Notes on a helical minibinder at a mixed acidic and greasy surface

A surface that is partly acidic, partly greasy and partly exposed backbone poses a chemical problem: no single kind of side chain suits all of it. Glutamates call for positive partners, leucine, isoleucine and methionine call for hydrophobic ones, and loop backbone wants hydrogen bonds. A small binder has to place each kind of group opposite the right patch. The target here is 7-cyano-7-deazaguanine synthase from Methanococcus aeolicus, an enzyme that makes a precursor of modified tRNA bases. Every structure and every outcome below is computed, not measured, so whether any of these designs binds in reality is unknown.

Target sequence: MKAVCVLSGGLDSAVCMAMAKSEGLELYSITFDYGQRAVKKEIIASKKLSELFGAVHKVVELPFVKDFSSSALTKKEEEVPTIKNSELDNLEKATETMEKVWVPARNMILFSISSGFAEFVDAKYIYTGLNVEEGATFPDNTEEFLNRFNSVLEYGTLNKVKMKSPLYKYSKKEIVKIGKKLEEKLNVEFLKYSYSCYHDNKTDFLHCGTCESCMRRKRAFKEAGVEDPTEYIL

Starting minibinder, 81 residues: MSMLEELVEAYFDENGEDAEFSEEEVERIANRLLDYYDDPEEVGEAEIEDYLEGLSEAQRNLLGELALLYREIEEEEERRQ

Modelled complex:
């Protein structure tokens, strides 16, 4: 049985892919280049993860998306807003930050393309790394969005592909714990090949250690009680 | 040229007109980074955490960028040897 993994190269998508591998699925993976700031790092990480799990990896270029976007995620000259841990539970603050990084219909576009690829390779499932924290901020990262999208897939694909987000309700520390167990089960060290850092670093997988994403990553490993395999400059 | 001057120059070469920080602020953060690296041991984890807590989010991003540029300068020097 086949599955398509939507890979961004981040921690959540990496653990989702490992979970799909542990279920005995034949894996395909898809990564999108829509001009996002982190695209080079996402592709590097996603290719490495795909190699580790024996997945056929597809990179899809969407150059037209940046023509529709004023988002800081697709513009190099704007500072990418970050949300502190104390601010993540403040819905009003999170909404203001979301508007600065919103890419029009992003997951509508990405999930539709992923579904076409999944039908093409005859995959029964699509695995994606949505999480509840982002769902509180981004409406296309919600469980409701996923459920409605799956209803559309019953008519939108001939093989009725089902999209899954198995890590949705887990905290970052729980995702790290699951990932470590999967490393042991699969005898594959994959967590170090996920990439979280904000910066475009010329050294593959090197994290700055000081940006909000790196600080969240450090905390997740510490709270999980898992030795952090990540190389940090600081 | 000093490491401080080299690091500040590298920051503005990389960012050009997109630079978000004045030369004075880049110099200040770069000096703090270099003071940290002059410590002969990595016994500064608590000091780094305290320092990071005192920085704004944008300043933490600047510090991270400067640290990455420092690594690149060091690696280039090694390649010349």
């Amino acid at each position: 049985m086949k599955a398509v993994c939507v890979l961004s190269g981040g921690l959540d998508s990496a653990v989702c892919m490992a979970m799909a591998k542990s279920e005995g699925l034949e894996l395909y993976s898809i990564t999108f280049d829509y001009g996002q700031r982190a695209v080079k790092k996402e592709i590097i990480a996603s290719k490495k993860l795909s190699e580790l799990f024996g997945a056929v990896h597809k990179v899809v270029e969407l150059p037209f998306v940046k023509d529709f976007s004023s988002s800081a995620l697709t513009k190099k000259e704007e500072e990418v807003p970050t949300i502190k841990n104390s601010e993540l539970d403040n819905l009003e603050k999170a909404t203001e930050t979301m508007e600065k990084v919103w890419v029009p219909a992003r997951n509508m576009i990405l999930f539709s393309i992923s579904s076409g690829f999944a039908e093409f390779v005859d995959a029964k499932y699509i695995y994606t790394g949505l999480n509840v924290e982002e769902g509180a901020t981004f409406p296309d990262n919600t469980e409701e969005f996923l459920n409605r999208f799956n209803s559309v897939l019953e008519y939108g694909t001939l093989n009725k592909v089902k999209m899954k987000s198995p890590l949705y309700k887990y905290s970052k520390k729980e995702i790290v714990k699951i990932g470590k167990k999967l490393e042991e089960k699969l005898n594959v060290e994959f967590l170090k090949y996920s990439y979280s850092c904000y910066h475009d670093n010329k050294t593959d997988f090197l994290h700055c250690g000081t940006c909000e994403s790196c600080m969240r990553r450090k905390r997740a490993f510490k709270e999980a009680g898992v030795e952090d395999p990540t190389e940090y400059i600081l | 040229m000093s490491m401080l001057e080299e690091l500040v120059e590298a920051y503005f070469d990389e960012n050009g007109e997109d630079a978000e920080f004045s030369e004075e602020e880049v110099e200040r953060i770069a000096n703090r980074l270099l003071d940290y690296y002059d410590d002969p041991e990595e016994v500064g984890e608590a000091e780094i955490e305290d320092y990071l807590e005192g920085l704004s989010e944008a300043q933490r991003n600047l510090l991270g960028e400067l640290a990455l540029l420092y690594r690149e300068i060091e690696e280039e020097e090694e390649r010349r040897q």

The target's site combines loop residues around Glu79 and Thr82, a long loop from Tyr198 to Cys211, the helix carrying Glu212 and Met215, and a tail from Glu231 to Leu234. The binder meets it mostly with its fourth helix, helped by its second and third helices and an early loop. The starting design is the first baseline.

The first mutant carries E57D and R71Y, both on the fourth helix. It is a much poorer predicted binder, and the baseline stays. In the baseline, the binder's Glu57 hydrogen-bonds to Thr82, including its backbone, while Arg71 pairs with the target's Glu231 and lies against Leu206 and Ile233. The model finds no reliable placement for the mutant. A likely reason is that tyrosine cannot replace arginine's positive charge beside Glu231, but the shorter acid at 57 may matter as much.

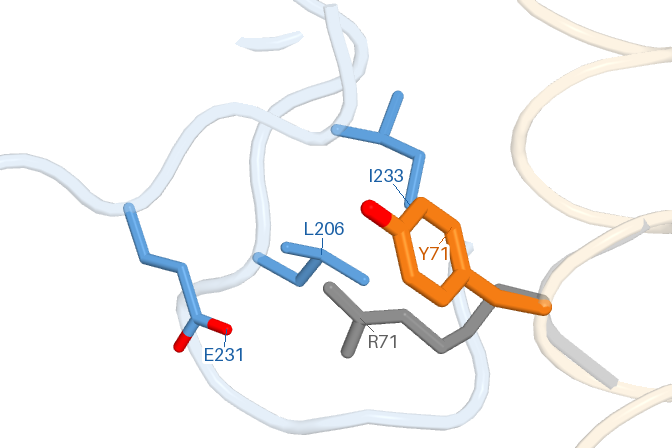
Gray is the old side chain, orange the new one and blue the target: R71Y near Leu206, Glu231 and Ile233, with the mutant laid onto the earlier pose. Dashes in these pictures mark polar contacts in a single prediction; the text goes by what most predictions agree on, which may be fewer bonds.

The next mutant has one edit, R60E, also on the fourth helix. The result is a much poorer predicted binder, so the baseline is unchanged. Arg60 forms a salt bridge with the target's Glu212, rests against Met215, and hydrogen-bonds to Thr210 through its own backbone. With glutamate there, no dependable pose emerges. The edit probably fails because it sets a negative charge where a positive one was answering Glu212.

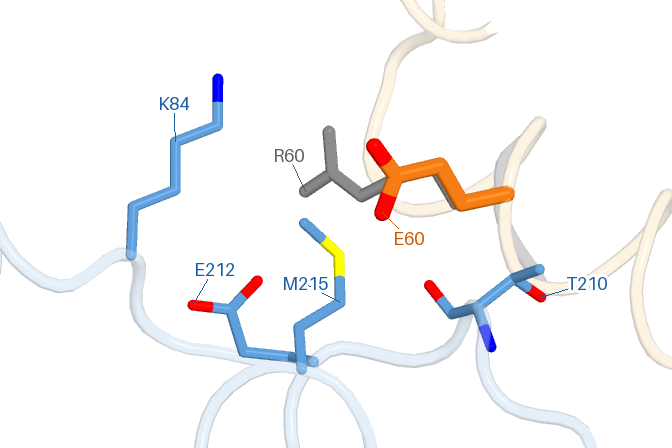
R60E with the target's Lys84, Thr210, Glu212 and Met215, the mutant laid onto the earlier pose.

Three edits come together next: E14D on the first helix, L52I on the third and L63R on the fourth. This mutant is a much poorer predicted binder and is not kept. Glu14 has no steady contact with the target, Leu52 sits against Thr210, and Leu63 covers Thr210 and Leu234. The mutant's placement is not trustworthy. Putting a charged arginine against Leu234 is the most obvious suspect, though the three edits cannot be separated.

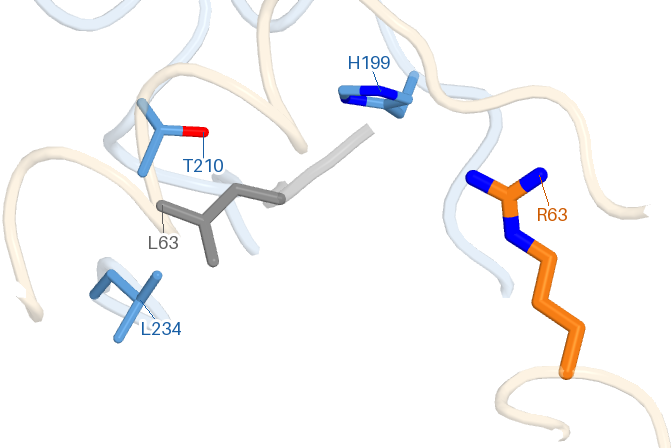
L63R beside the target's His199, Thr210 and Leu234, the mutant laid onto the earlier pose.

E20D changes a loop residue of the binder. The mutant is about as good a predicted binder as the baseline, which stays in place. Glu20 lies against the target's Glu79 despite their matching charges; Asp20 gives that up and only grazes Glu77. Little seems to be lost, perhaps because an acid facing acids contributes little in the first place.

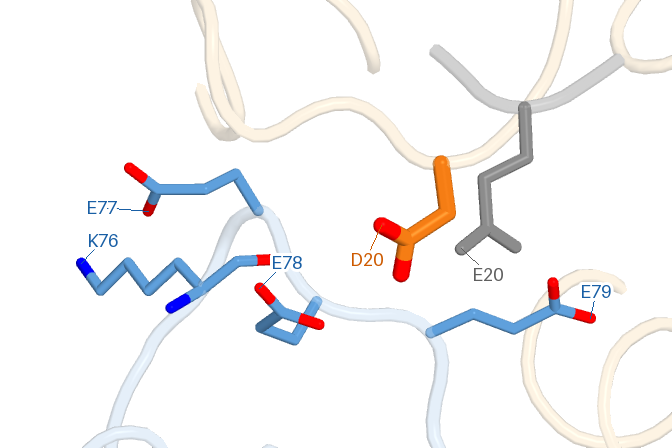
E20D, with the target's Lys76, Glu77, Glu78 and Glu79.

The following mutant pairs D18I, in the same loop, with L63F on the fourth helix. As a predicted binder it is roughly level with the baseline and is not carried forward. Ile18 touches Lys76 as well as Glu77. Phe63 keeps Leu234 but loses Thr210, and the binder's Leu33 loses Leu234. Against that, the side chains of Tyr37 and Glu72 gain hydrogen bonds to the backbones of Ile233 and Lys202. Gains and losses may simply offset each other; phenylalanine at least remains hydrophobic.

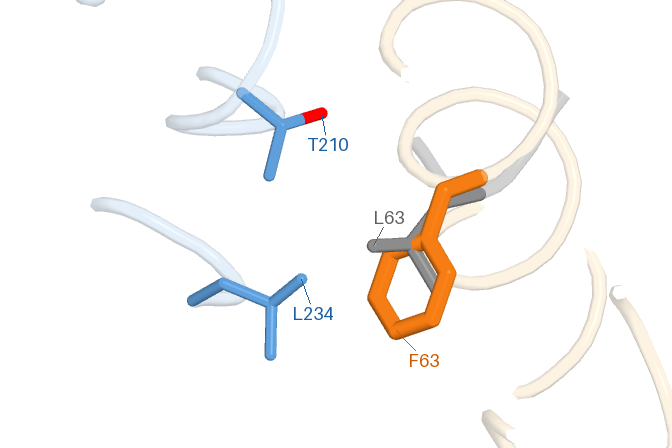
L63F over the target's Thr210 and Leu234.

E72D, near the end of the fourth helix, shortens an acid by one carbon. On its own, this edit gives a better predicted binder, and the mutant becomes the baseline. Both the old glutamate and the new aspartate sit against the target's Lys202, a sensible partner for a negative charge. Since the contact is the same before and after, it does not explain the gain.

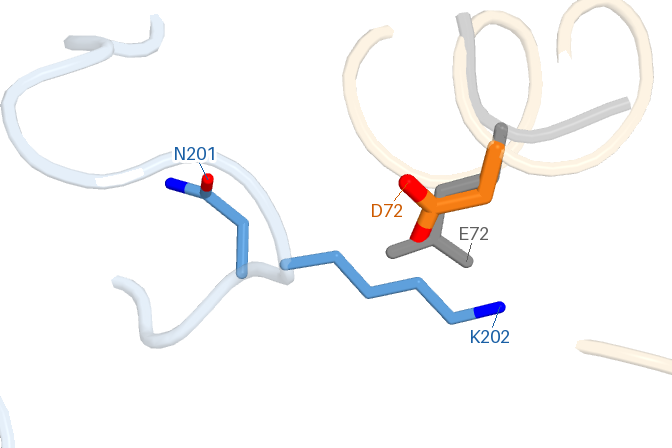
E72D at the target's Asn201 and Lys202.

On this new baseline, a mutant combines I48L on the third helix with E57F and A67P on the fourth. It is a much poorer predicted binder, and the baseline holds. Ile48 has only a marginal contact with Leu234, Glu57 lies near Glu212, and Ala67 fits against Ile233 and Leu234. The model no longer places the binder with confidence. Proline tends to break helices, which is reason enough for concern at 67, but phenylalanine also removes the polar group at 57, and the shares of blame are unknown.

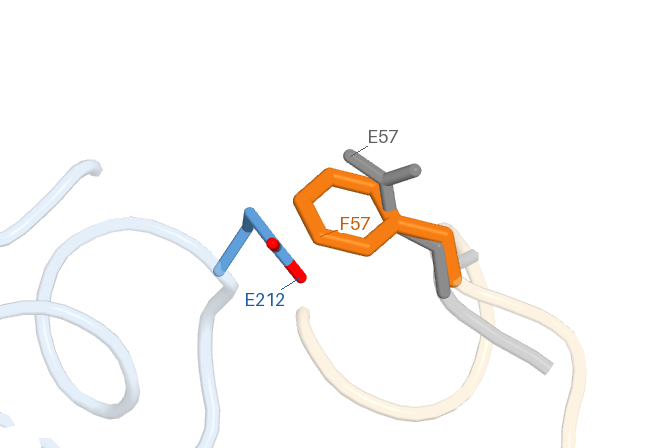
E57F facing the target's Glu212, the mutant laid onto the earlier pose.

N61I swaps a polar residue in the middle of the fourth helix for a greasy one. The mutant proves about as good a predicted binder as the baseline, and is set aside. Position 61 keeps its backbone hydrogen bond to the target's His199, and the isoleucine adds contact with Tyr198 and His199. Elsewhere, Glu57 gains a side-chain hydrogen bond to the backbone of Glu212 and Glu65 a backbone one to His199, while Leu68 loses Cys208. The added hydrophobic contact looks favorable, yet it brings no clear predicted gain.

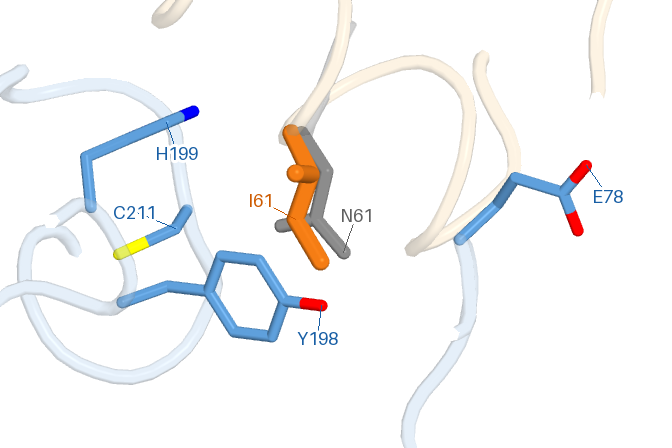
N61I near the target's Glu78, Tyr198, His199 and Cys211, with the old binder laid onto the new pose.

Next, L63M and D72Y are made together on the fourth helix. This is a much poorer predicted binder, and the baseline remains. Leu63 was covering Leu234, and Asp72 was against Lys202; afterwards no pose can be relied on. Methionine is still hydrophobic, so the loss of the negative charge facing Lys202 is the likelier cause, though the pairing leaves this unproven.

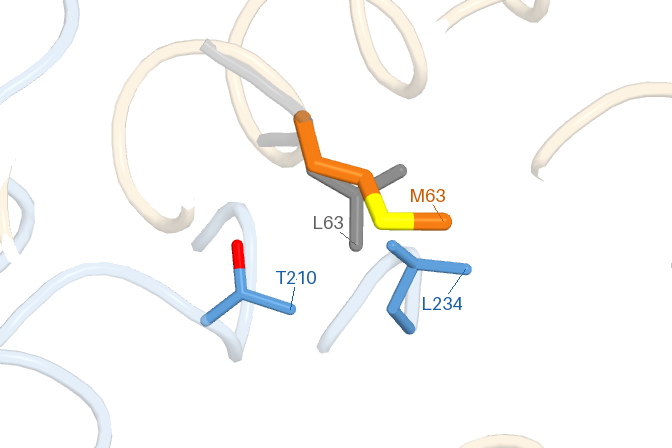
L63M by the target's Thr210 and Leu234, the mutant laid onto the earlier pose.

N61S and A67I then appear in one mutant, again on the fourth helix. It too is a much poorer predicted binder and goes no further. Asn61 offers its backbone to His199, and the small Ala67 lies against Ile233 and Leu234. With both edits the predicted pose falls apart. Isoleucine may be too bulky for a place that alanine fills, but serine's part is not isolated.

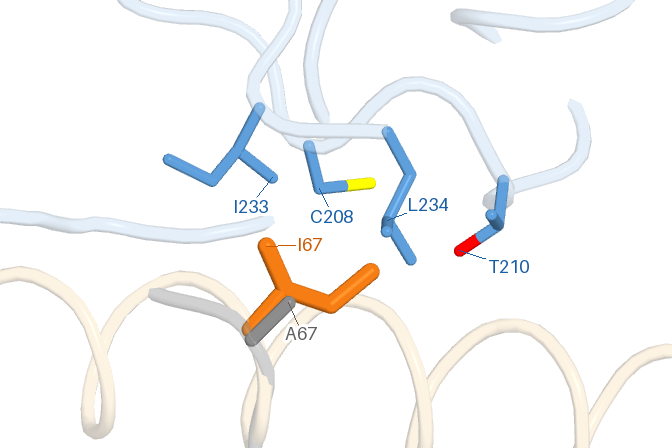
A67I among the target's Cys208, Thr210, Ile233 and Leu234, the mutant laid onto the earlier pose.

N15F lies on the first helix, away from the target. Made alone, it yields a poorer predicted binder, and the baseline stays. Neither asparagine nor phenylalanine has a steady target contact here. The one recorded loss is at a distance, where the binder's Arg71 no longer touches Leu206, and that does not really account for the result.

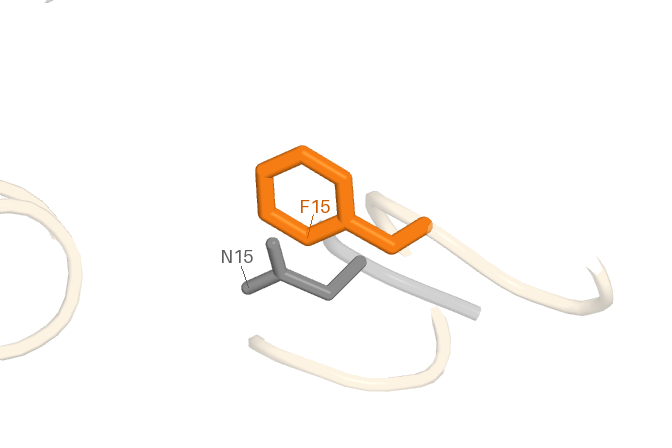
N15F on the first helix, with no target residue close enough to be drawn.

G64H gives a side chain to a glycine at the center of the fourth helix. The mutant is a much poorer predicted binder, and the baseline is kept. Gly64 hydrogen-bonds to the target's Thr210 through its backbone, which requires the helix to come close. Histidine leaves no confident placement, probably because its bulk does not fit in so tight a space.

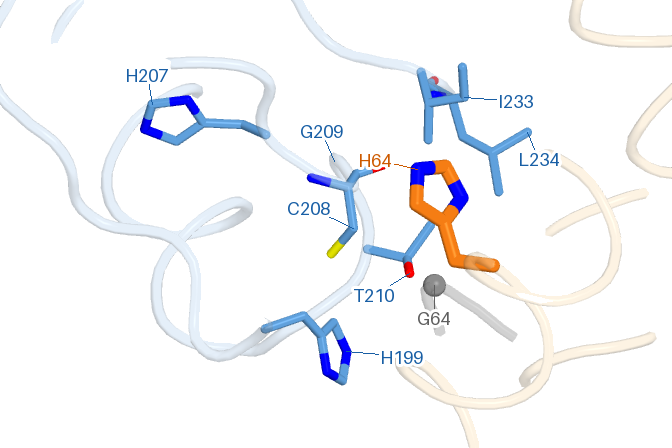
G64H surrounded by the target's His199, His207, Cys208, Gly209, Thr210, Ile233 and Leu234, the mutant laid onto the earlier pose.

Another mutant joins D38A on the second helix to N61I and E65R on the fourth. It is a better predicted binder and becomes the baseline. Position 38 has no steady target contact before or after. Ile61 again reaches Tyr198 and His199, and Arg65 lies against His199 and bonds to it through its backbone, where Glu65 had only a slight touch. Glu57 regains its hydrogen bond to the backbone of Glu212, while Leu68 loses Cys208 and Asp72 loses Lys202. Arginine's longer side chain may help cover His199. N61I alone made no clear difference, so the gain seems to need one or both of the other edits.

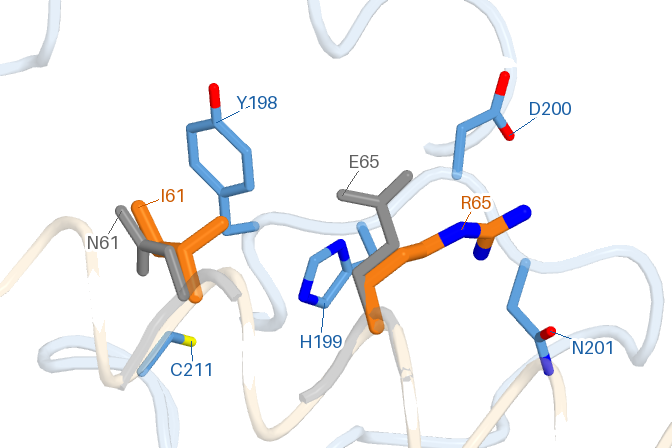
N61I and E65R with the target's Tyr198, His199, Asp200, Asn201 and Cys211, the old binder laid onto the new pose.

E57M is tested alone on this baseline. It makes a much poorer predicted binder, so nothing is carried forward. Glu57 sits near Glu212, a like charge, but its side chain also hydrogen-bonds to that residue's backbone. Met57 touches Thr82 and Glu212 without that bond, and the binder loses both the salt bridge from Arg60 to Glu212 and the contact from Leu63 to Thr210. The likely lesson is that the hydrogen bond is worth more than relief from the like charge.

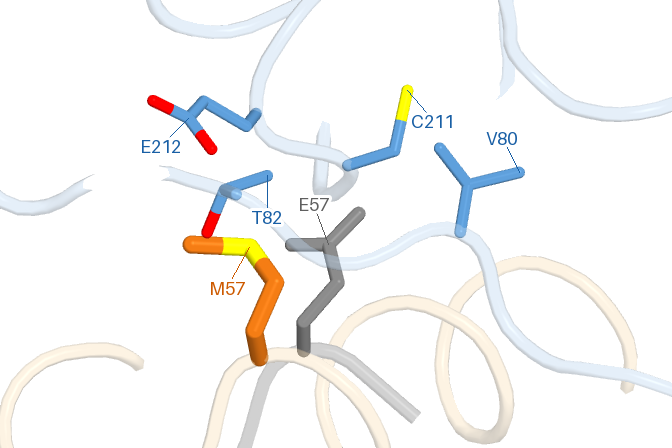
E57M near the target's Val80, Thr82, Cys211 and Glu212.

N15F returns, now together with Y36I on the second helix. This mutant is a better predicted binder and becomes the baseline. Phe15 still has no steady target contact, and Ile36 has less contact with Leu234 than Tyr36 had. However, the side chain of Tyr37 gains a hydrogen bond to the backbone of Ile233, and Leu52 reaches Met215. Arg60 loses its salt bridge, Ala67 loses Leu234 and Leu68 loses Asn201. The smaller isoleucine may let its neighbors settle better, but the contacts do not settle the matter. N15F alone did worse on an earlier baseline, so Y36I, or the combination, is the likelier source of the gain.

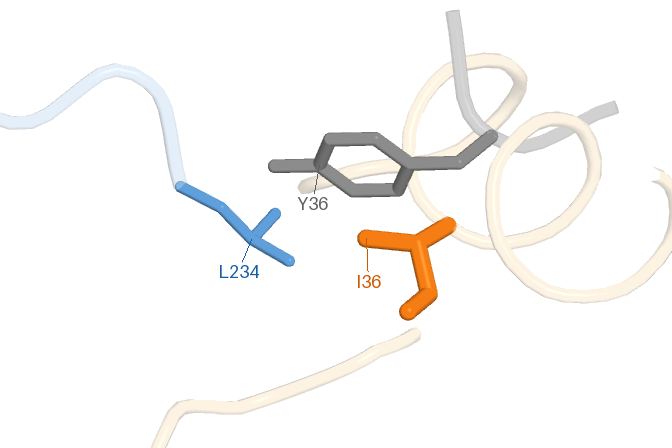
Y36I at the target's Leu234.

The next mutant has A58E and R71K, both on the fourth helix. It is a poorer predicted binder, and the baseline stays. Ala58 barely met Glu79; Glu58 puts a like charge near it. Lys71 still lies against Leu206 and Ile233 but loses the salt bridge with Glu231, while Leu68 gains Asn201. Both changes worsen the charge match, which plausibly explains the drop without dividing it between them.

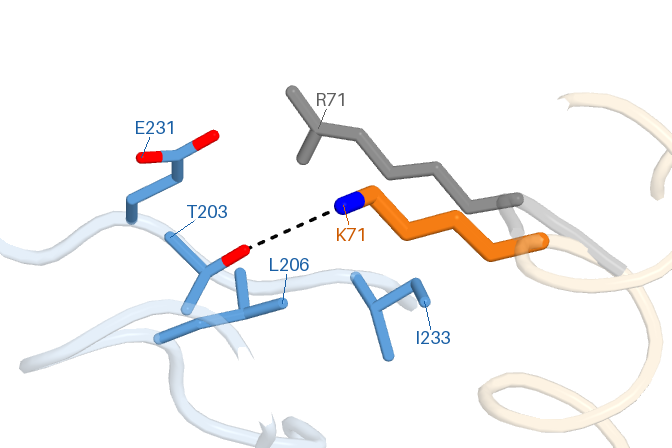
R71K by the target's Thr203, Leu206, Glu231 and Ile233.

Finally, E14A on the first helix is combined with E57D and D72E on the fourth. The mutant is a much poorer predicted binder, and the baseline stands. Position 14 has no steady contact either way. Asp57 loses the hydrogen bond to the backbone of Glu212 and the contact with Thr82, leaving only the like charge. Glu72 keeps the salt bridge with Lys202. Arg60 gains Met215 and Leu68 gains Asn201, but Leu68 loses Leu206, and Arg65 loses its backbone bond to His199 and nears the target's Arg37. The shorter acid at 57 probably cannot keep the old contacts, though the three edits are not separated.

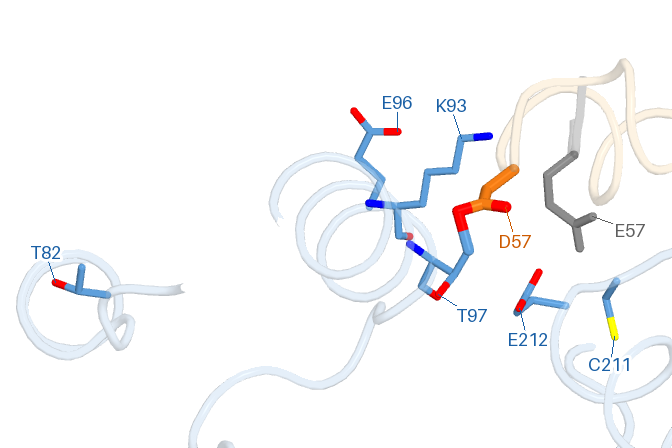
E57D with the target's Thr82, Lys93, Glu96, Thr97, Cys211 and Glu212.

The overall best design is therefore the mutant with N15F and Y36I, built on E72D and on D38A, N61I and E65R. It is a far better predicted binder than the starting design.

Final design: MSMLEELVEAYFDEFGEDAEFSEEEVERIANRLLDIYADPEEVGEAEIEDYLEGLSEAQRILLGRLALLYRDIEEEEERRQ

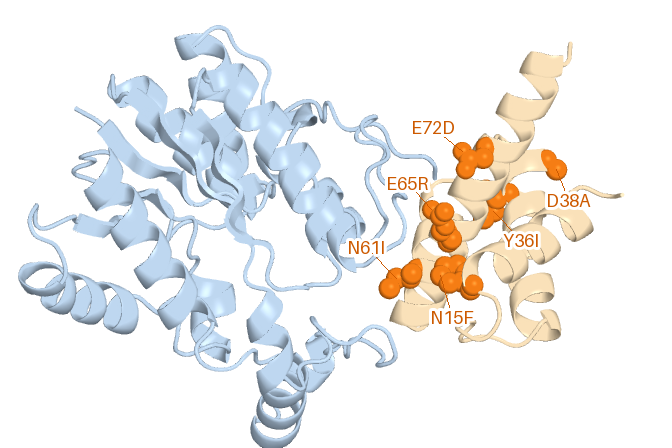
The whole final complex, target in pale blue and binder in pale orange, with the side chains that differ from the start as orange spheres.

What this target wants, as far as the predictions favor anything, is a fourth helix that lies close and matches each patch. Position 57 should stay glutamate: methionine alone does much worse, and aspartate and phenylalanine fail in company. Position 60 favors a positive charge near Glu212, and 64 favors glycine, each backed by a single edit made alone. Arginine suits 71, facing Glu231, since tyrosine and lysine both appear in poorer mutants, though never alone. Position 72 wants a short acid near Lys202; aspartate beats glutamate when tested alone. Position 63 should remain hydrophobic, with leucine the safest choice, and 67 should probably stay a small alanine. Isoleucine is acceptable at 61, and arginine at 65 and isoleucine at 36 belong to improved combinations without being proven individually. The loop acids at 18 and 20 appear tolerant. The things to avoid are negative charge at 60, bulk at 64, proline within the helix and, more tentatively, new acids near Glu79. Residues far from the surface deserve care too, because N15F alone lowers the prediction without touching the target.